# A nanobody interface on a DUF5666 protein

The target is a DUF5666 domain-containing protein from Pseudonocardiaceae. Its site consists mainly of β-strands and their connecting loops, together with a short helical segment. The binder is a nanobody.

Target sequence: MRKLLLLVPVVLLLSGCASEWNGEVRFKVRTIGEISSGPVVALDVDGDKPSGTLEQLTSGVTKPDQLPAGVKVGDVVVCSVRQHDANGFDGGNTETAIGPCKRA

Starting nanobody: QVQLQESGGGLVQPGGSLRLSCAASGFTVRRAWTSWVRQAPGEGREWVSSISRGSGLTFYAKSVKGRFTIARDNVKNTLYLLMDSLKSDDTAVYYCAKDEGNQVFKPGSWGQGTQVTVSS

The predicted pose of the binder on its target:
């Protein structure tokens, strides 16, 4: 009984380890565009893609509040990136957060 | 009921820019993979770009990478395609889709499309 009942809590504790990746990644600012809620910033990975990520990391979008003031197209930034998939069984539900970023 | 309404298409010269919009209802764009696809006259549908759940990780077809940007407004529940450096080969009807395939493009629901024409 203890092994069967307590495996549910142990499984919940273990589910986070294989389902998270964190790192600092270099990006080049490719585009600063405009949507109805304000500016958006497109970022492309600058240089080698990080390894061991839960989802392939090549490009992303973020908002200016994650970036140093005054960034422009062509600038290189280093961003904290966190990837998390609370359901490690379904890797397609990975969520990736890009930012905060600093100048390279 | 999932509904998608594209807008913002038009006629532009080569090298021009357009912003397409896709107003969504019946689902939350932040919680879904969403995509742009296009169909040129006499061609099959071509995947253009996708944006992931949550944080906005983006993916592009090789033919548009560097020129197009997919983005999302979670407050307005709207998907965008920002198109720069347009070429005649970009002429097509553009559709947005709620994508059922997670990281692999597998559209489930579509809008009615918006025409983009690039000609001199």
């Amino acid at each position: 009984m203890r092994k069967l009942l307590l495996l549910v809590p142990v499984v919940l504790l273990l589910s986070g380890c294989a389902s998270e990746w964190n790192g600092e990644v270099r990006f080049k600012v490719r585009t600063i565009g405009e949507i109805s809620s304000g500016p958006v910033v497109a970022l492309d990975v600058d240089g080698d893609k990080p390894s061991g990520t839960l989802e392939q990391l090549t490009s992303g979008v973020t908002k200016p509040d994650q970036l140093p003031a005054g960034v422009k197209v062509g600038d290189v930034v280093v961003c904290s990136v966190r990837q998390h998939d609370a359901n490690g069984f379904d890797g397609g539900n990975t969520e990736t957060a890009i930012g905060p970023c600093k100048r390279a | 009921q999932v509904q998608l309404q594209e807008s913002g298409g038009g006629l532009v010269q080569p090298g021009g820019s357009l912003r397409l919009s896709c107003a969504a209802s019946g689902f939350t764009v932040r919680r879904a993979w969403t995509s742009w696809v296009r169909q040129a006259p006499g061609e099959g549908r071509e995947w253009v770009s996708s944006i992931s759940r949550g944080s906005g990780l983006t993916f592009y077809a090789k033919s548009v990478k560097g020129r197009f940007t997919i983005a999302r407004d979670n407050v307005k529940n709207t998907l965008y395609l920002l198109m720069d450096s347009l070429k005649s080969d970009d002429t097509a009807v553009y559709y947005c889709a709620k994508d059922e395939g997670n990281q692999v493009f597998k559209p489930g629901s579509w809008g009615q499309g918006t025409q983009v024409t690039v000609s001199s």

All structures and outcomes here come from computational prediction, not from an assay. Numbering runs sequentially along each chain and follows no antibody scheme, and residues belong to the binder unless assigned to the target.

At the start, CDR2 pairs its backbone with target Ser59 and Val61, while the framework lies against the target's Arg30 to Val40 segment. Each mutant is made from, and compared with, the best design so far, called the parent.

## The CDR loops

The binder is first altered by proline in place of Val104, in CDR3. Its predicted grip on the target is thereby loosened. Val104 has no stable target contact, yet the mutant cannot be placed with confidence. Proline restricts the backbone and may distort the loop.

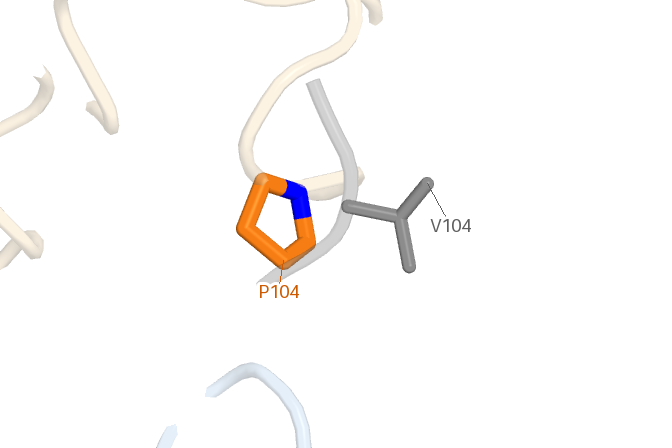
Proline (orange) in place of Val104 (gray), laid onto the parent's pose, with no target residue (blue in other close-ups) near enough to draw. Throughout, dashed lines are the polar contacts of just the one model drawn; the text goes by what most predictions agree on, which may be fewer bonds.

The binder with asparagine in place of Gly56, in CDR2, and lysine in place of Asn102, in CDR3, should bind far more avidly than the parent. Asn56 keeps the backbone pairing with target Val61, adds packing against target Thr96, Ala97 and Ile98, and hydrogen-bonds to the backbone of that isoleucine. Lys102 gives up a contact with target Gly92. Reaching a second target strand plausibly explains the gain, although neither edit is isolated. Both are carried forward.

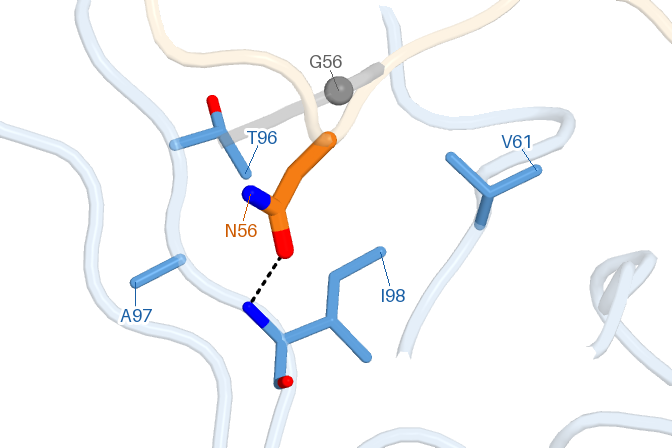
Asparagine in place of Gly56, with target Val61, Thr96, Ala97 and Ile98.

Modelled next are methionine in place of Arg31, in CDR1, and phenylalanine in place of Arg53, in CDR2, which appear to impair binding severely. Arg53 rests against target Asn93, whereas Arg31 has no lasting partner, and the mutant has no reliable pose. An aromatic ring may suit that polar neighbour poorly, but the loss of two positive charges could also matter.

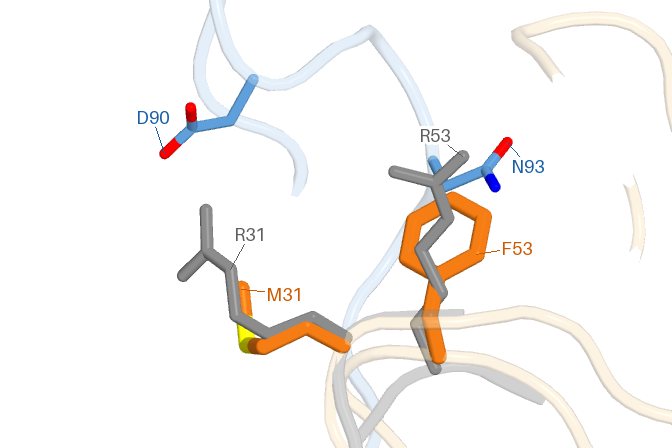
Phenylalanine in place of Arg53 and methionine in place of Arg31, laid onto the parent's pose, with target Asp90 and Asn93.

Benchmarked against the parent, the mutant with asparagine in place of Trp33, in CDR1, and arginine in place of Leu57, in CDR2, ranks far lower for predicted binding. Leu57 lies against target Glu55 and Thr96. Arginine keeps these contacts and adds a salt bridge to target Glu55, a hydrogen bond to the target Gln56 backbone and packing against target Leu57. Position 33 trades a glancing contact with target Glu55 for one with target Asn93, and Asp73 loses its bond to target Ser36. Either edit could be responsible.

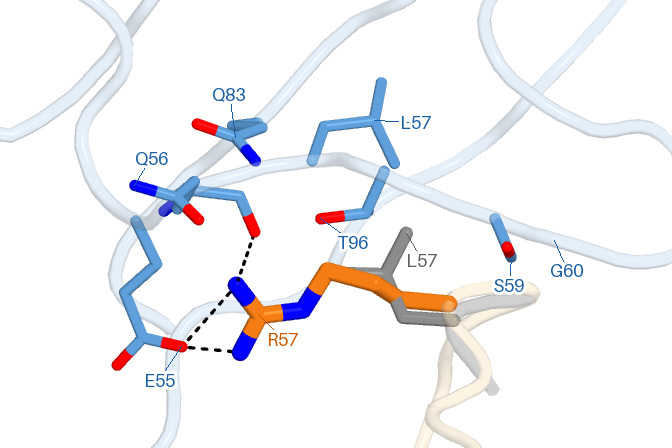
Arginine in place of Leu57, with target Glu55, Gln56, Leu57 and Thr96.

With phenylalanine in place of Val29, in CDR1, the predicted grip stays about as it was. Neither side chain engages the target. New hydrogen bonds between Thr58 and target Ser59 may offset the contacts that Asp73 and Lys76 lose with target Ser36. The edit is not kept.

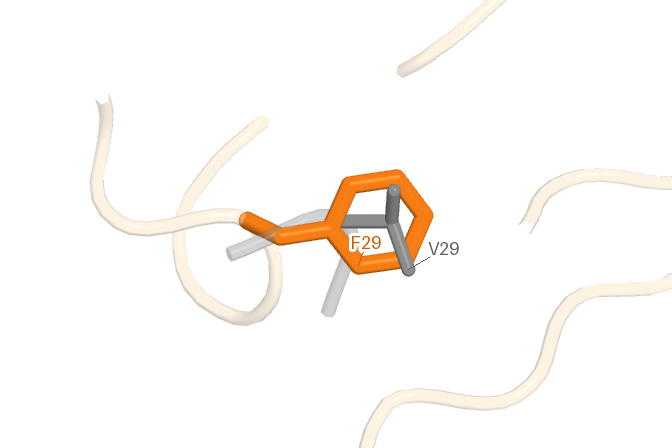
Phenylalanine in place of Val29, with no target residue near enough to draw.

## CDR2 along the target strand

The binder with tyrosine in place of Ile51 and histidine in place of Thr58, both in CDR2, should bind far less avidly than the parent. Ile51 only grazes target Val61. Thr58 is closely engaged, pairing backbones with target Ser59, hydrogen-bonding to the target Gly60 backbone and packing against target Gly60 and Val61. No dependable pose emerges, perhaps because the rings do not fit so near the strand.

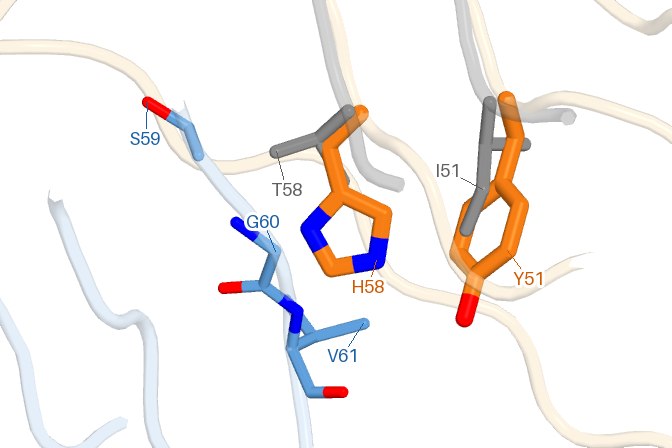
Histidine in place of Thr58 and tyrosine in place of Ile51, laid onto the parent's pose, with target Ser59, Gly60 and Val61.

Lysine is modelled in place of both Arg31 and Leu57, and the pair appears to impair binding greatly. Position 31 stays out of contact. Lys57 forms a salt bridge with target Glu55, bonds to the target Gln56 backbone and meets target Leu57, but loses leucine's packing against target Thr96. Ser55 and Asn56 pick up contacts with that threonine. As with arginine, charge pairing seems a poor substitute for leucine's fit, though the second edit clouds the inference.

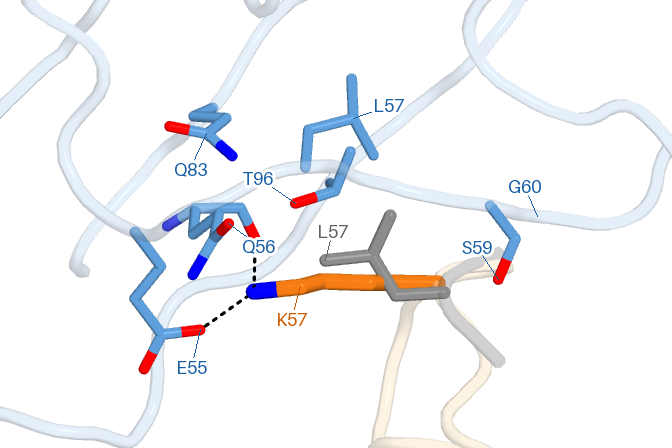
Lysine in place of Leu57, with target Glu55, Gln56, Leu57 and Thr96.

Against the parent, the mutant with glutamine in place of Thr58 ranks far lower for predicted binding. Threonine's hold on target Ser59 to Val61 gives way to an uncertain pose. Glutamine can also form hydrogen bonds, so this single edit suggests that polarity is not enough without threonine's compact shape.

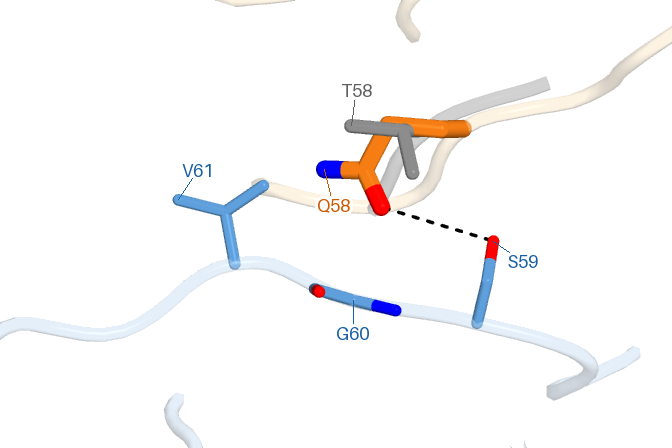
Glutamine in place of Thr58, with target Ser59, Gly60 and Val61.

The binder is altered by tryptophan in place of Ser55, in CDR2, and tyrosine in place of Thr58. Its computed grip is greatly loosened. Ser55 only brushes target Val61 in the parent, and the mutant has no trustworthy placement. Either large ring could disturb the close approach of the two backbones.

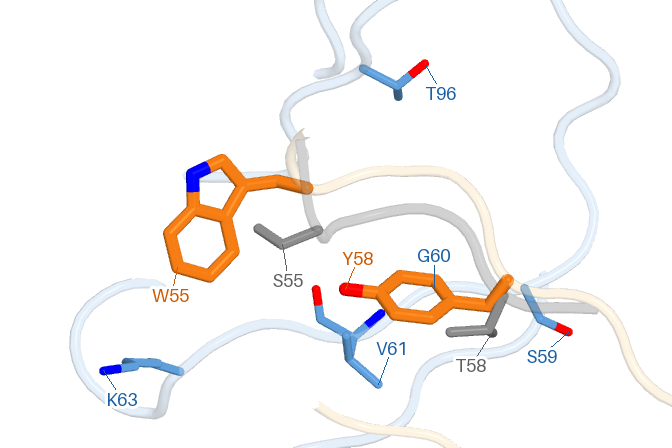
Tyrosine in place of Thr58 and tryptophan in place of Ser55, laid onto the parent's pose, with target Ser59 to Val61, Lys63 and Thr96.

With glutamate in place of Ile51 and valine in place of Thr58, the binder is expected to bind far less avidly. Again its pose is unresolved. Valine has threonine's shape but no hydroxyl to offer the target Gly60 backbone, while glutamate puts a charge at a normally buried position. The two effects cannot be separated.

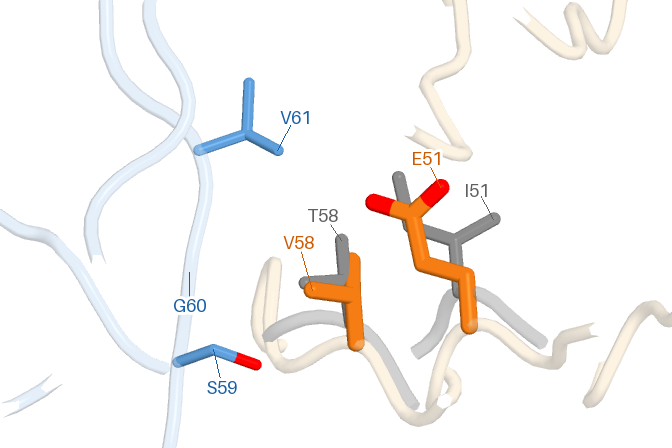
Valine in place of Thr58 and glutamate in place of Ile51, with target Ser59, Gly60 and Val61.

Methionine in place of Leu57, modelled alone, appears to impair binding severely. Leucine's packing against target Glu55 and Thr96 is replaced by no convincing arrangement. Since methionine is also hydrophobic, leucine's branched shape probably matters.

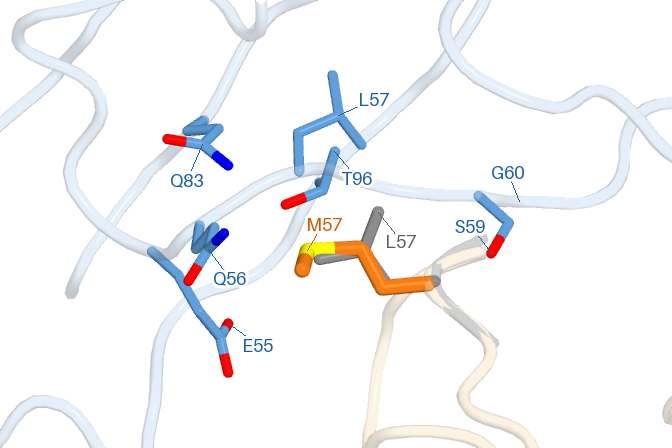
Methionine in place of Leu57, with target Glu55, Leu57 and Thr96.

Compared with the parent, the mutant with arginine in place of Leu57 and leucine in place of Lys106, in CDR3, ranks far lower for predicted binding. Arginine again reaches target Glu55 and the target Gln56 backbone, while position 106 makes no steady contact before or after. A repeat with a different companion edit points toward arginine, whose salt bridge may not repay the cost of shedding water.

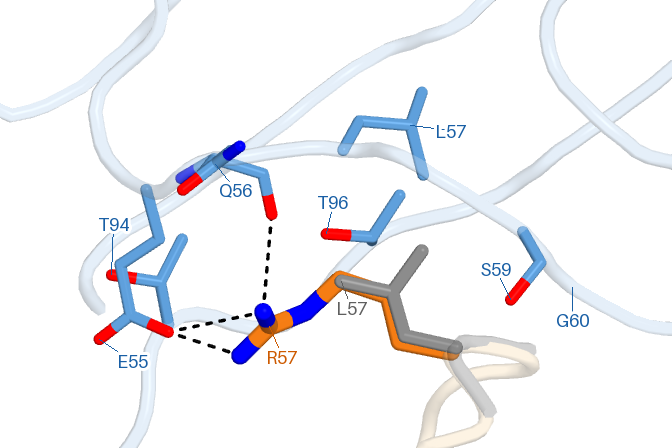
Arginine in place of Leu57, with target Glu55, Gln56, Leu57 and Thr96.

## Around the CDR2 turn and CDR3

The binder is altered by tyrosine in place of Asn56, and its predicted grip is loosened. Tyrosine preserves the backbone pairing with target Val61 and leans on that residue, but the contacts with target Thr96 to Ile98 disappear. This supports the idea that position 56 is useful as a bridge to the second strand.

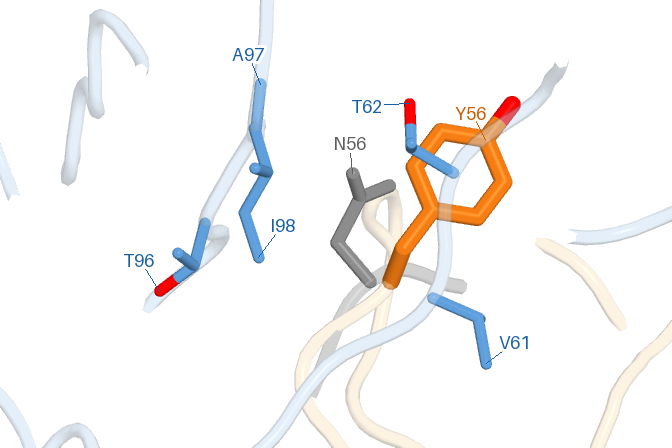
Tyrosine in place of Asn56, with target Val61, Thr62 and Thr96 to Ile98.

The binder with leucine in place of Ser55 should bind far less avidly than the parent. A faint contact with target Val61 becomes a faint one with target Thr96, which does not explain so large a loss. The turn may need a small or polar residue.

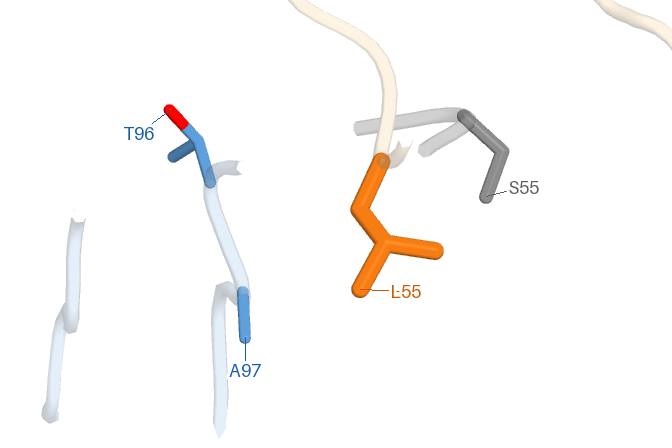
Leucine in place of Ser55, with target Thr96 and Ala97.

Aspartate in place of Leu57 is modelled next and appears to impair binding greatly. No credible pose remains. Aspartate offers less nonpolar surface to target Thr96 and may be repelled by target Glu55, although charge cannot account for all the losses at this position.

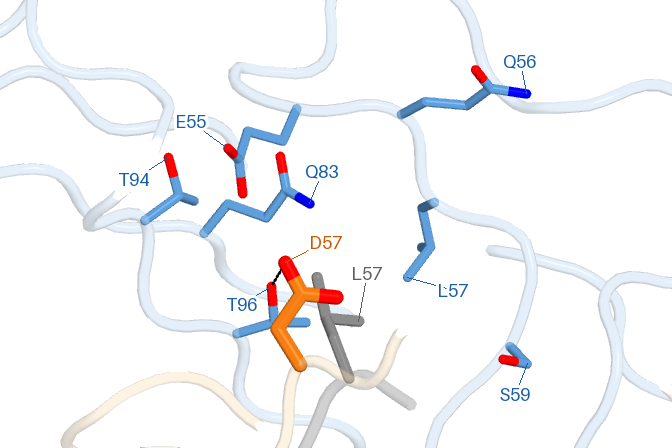
Aspartate in place of Leu57, with target Glu55, Leu57 and Thr96.

Benchmarked against the parent, the mutant with arginine in place of Gln103, in CDR3, ranks higher for predicted binding. Neither residue holds a target contact, and the only addition is packing of Ser55 against target Thr96, so the effect may be indirect. This mutant becomes the parent.

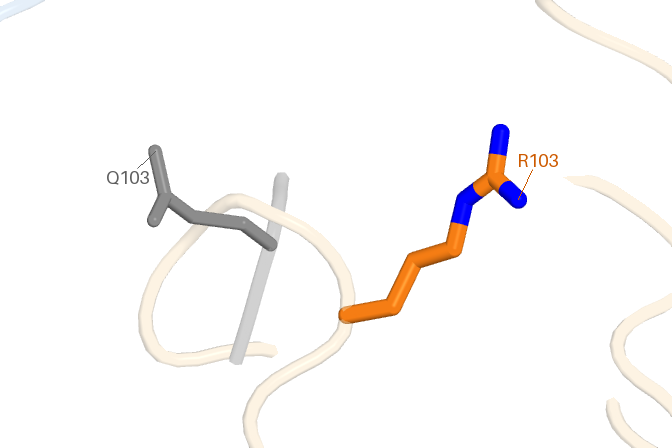
Arginine in place of Gln103, with no target residue near enough to draw.

The binder is then altered by glutamine in place of Asn56. Its computed grip is thereby tightened. In this parent, Asn56 contacts only target Val61. Glutamine retains the backbone pairing, hydrogen-bonds to target Thr62 and the backbones of target Val61 and Ile98, and packs against target Ala97 and Ile98. Its extra methylene probably helps the amide span both strands. Thr58, Tyr60 and Asp73 also gain contacts, while Ser55 leaves target Thr96. The edit is carried forward.

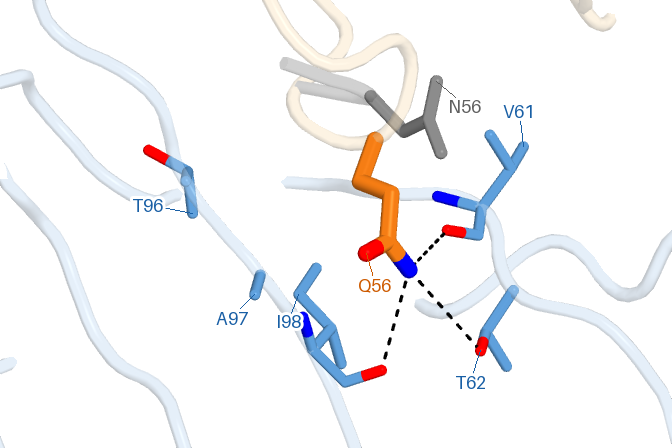
Glutamine in place of Asn56, with target Val61, Thr62, Ala97 and Ile98.

The binder with lysine in place of Arg53 and arginine in place of Leu57 should bind far less avidly than this parent. Lys53 keeps a hydrogen bond to target Asn93 but no longer packs against it, and Arg57 again forms its salt bridge with target Glu55. Thr58 and Tyr60 lose contacts with target Ser59, and Ala71 with target Ile35, suggesting that the pair shifts the wider interface.

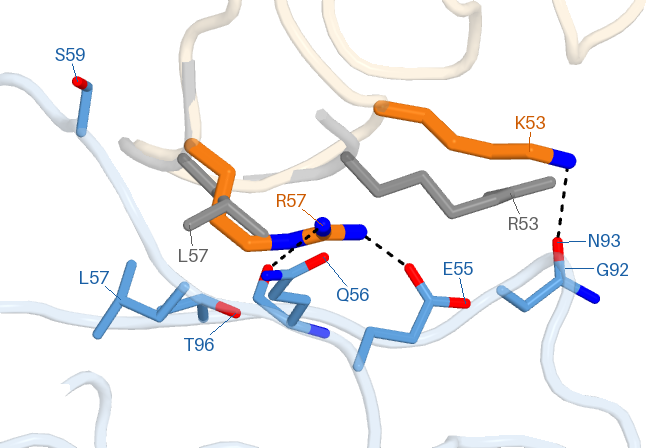
Arginine in place of Leu57 and lysine in place of Arg53, with target Glu55, Gln56, Asn93 and Thr96.

Serine in place of Thr58, when modelled, appears to impair binding severely. Backbone pairing with target Ser59 survives, but the side-chain hydrogen bonds and the packing against target Gly60 and Val61 do not. Despite some new contacts elsewhere, Arg30 loses its salt bridge with target Glu95, and Ala71 leaves target Ile35 and Val40. Threonine's methyl group probably both fills space and orients the hydroxyl.

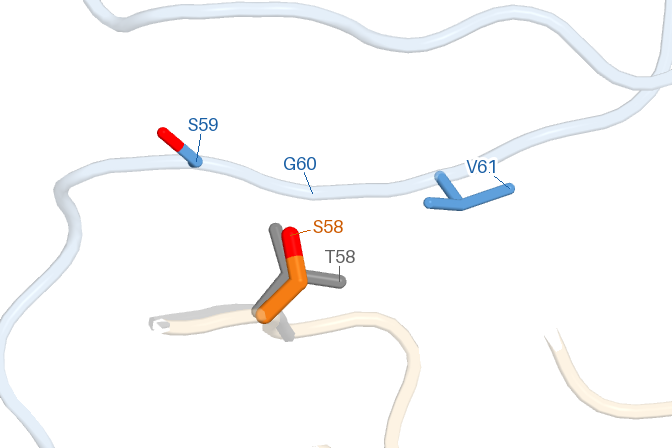
Serine in place of Thr58, with target Ser59, Gly60 and Val61.

## The whole interface

The best design has glutamine in place of Gly56, lysine in place of Asn102 and arginine in place of Gln103. Its interface is confidently modelled, and it is predicted to bind far better than the starting nanobody.

Final sequence: QVQLQESGGGLVQPGGSLRLSCAASGFTVRRAWTSWVRQAPGEGREWVSSISRGSQLTFYAKSVKGRFTIARDNVKNTLYLLMDSLKSDDTAVYYCAKDEGKRVFKPGSWGQGTQVTVSS

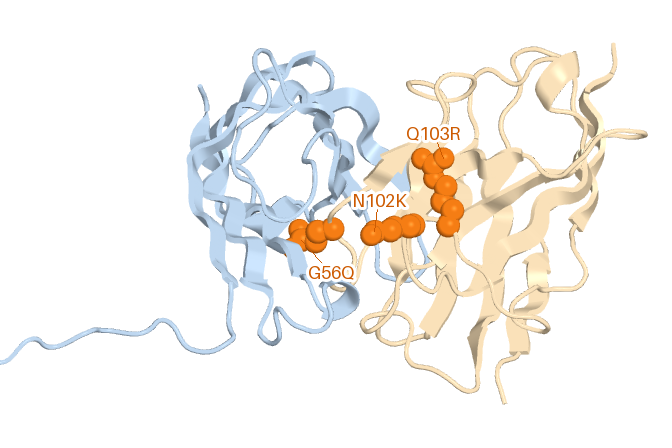
The final complex, with the target pale blue, the binder pale orange and the side chains that differ from the start as orange spheres.

The predictions favor a binder whose CDR2 backbone pairs with target Ser59 to Val61, with positions 56 to 58 carrying the interface. Position 56 does best with an amide, preferably glutamine, that reaches target Ile98. Position 57 favors branched, nonpolar leucine against target Glu55, Leu57 and Thr96, and position 58 favors threonine, apparently for both its hydroxyl and its methyl. Arg53 meets target Asn93, and framework residues including Thr69, Ala71, Asp73 and Tyr80 cover the target's Arg30 to Val40 segment, although no edit tests that patch. Arginine at 103 helps without a direct contact.

The predictions argue against proline at 104, leucine at 55, tyrosine at 56 and every tested replacement of Leu57 or Thr58, even those that look conservative or offer a new salt bridge.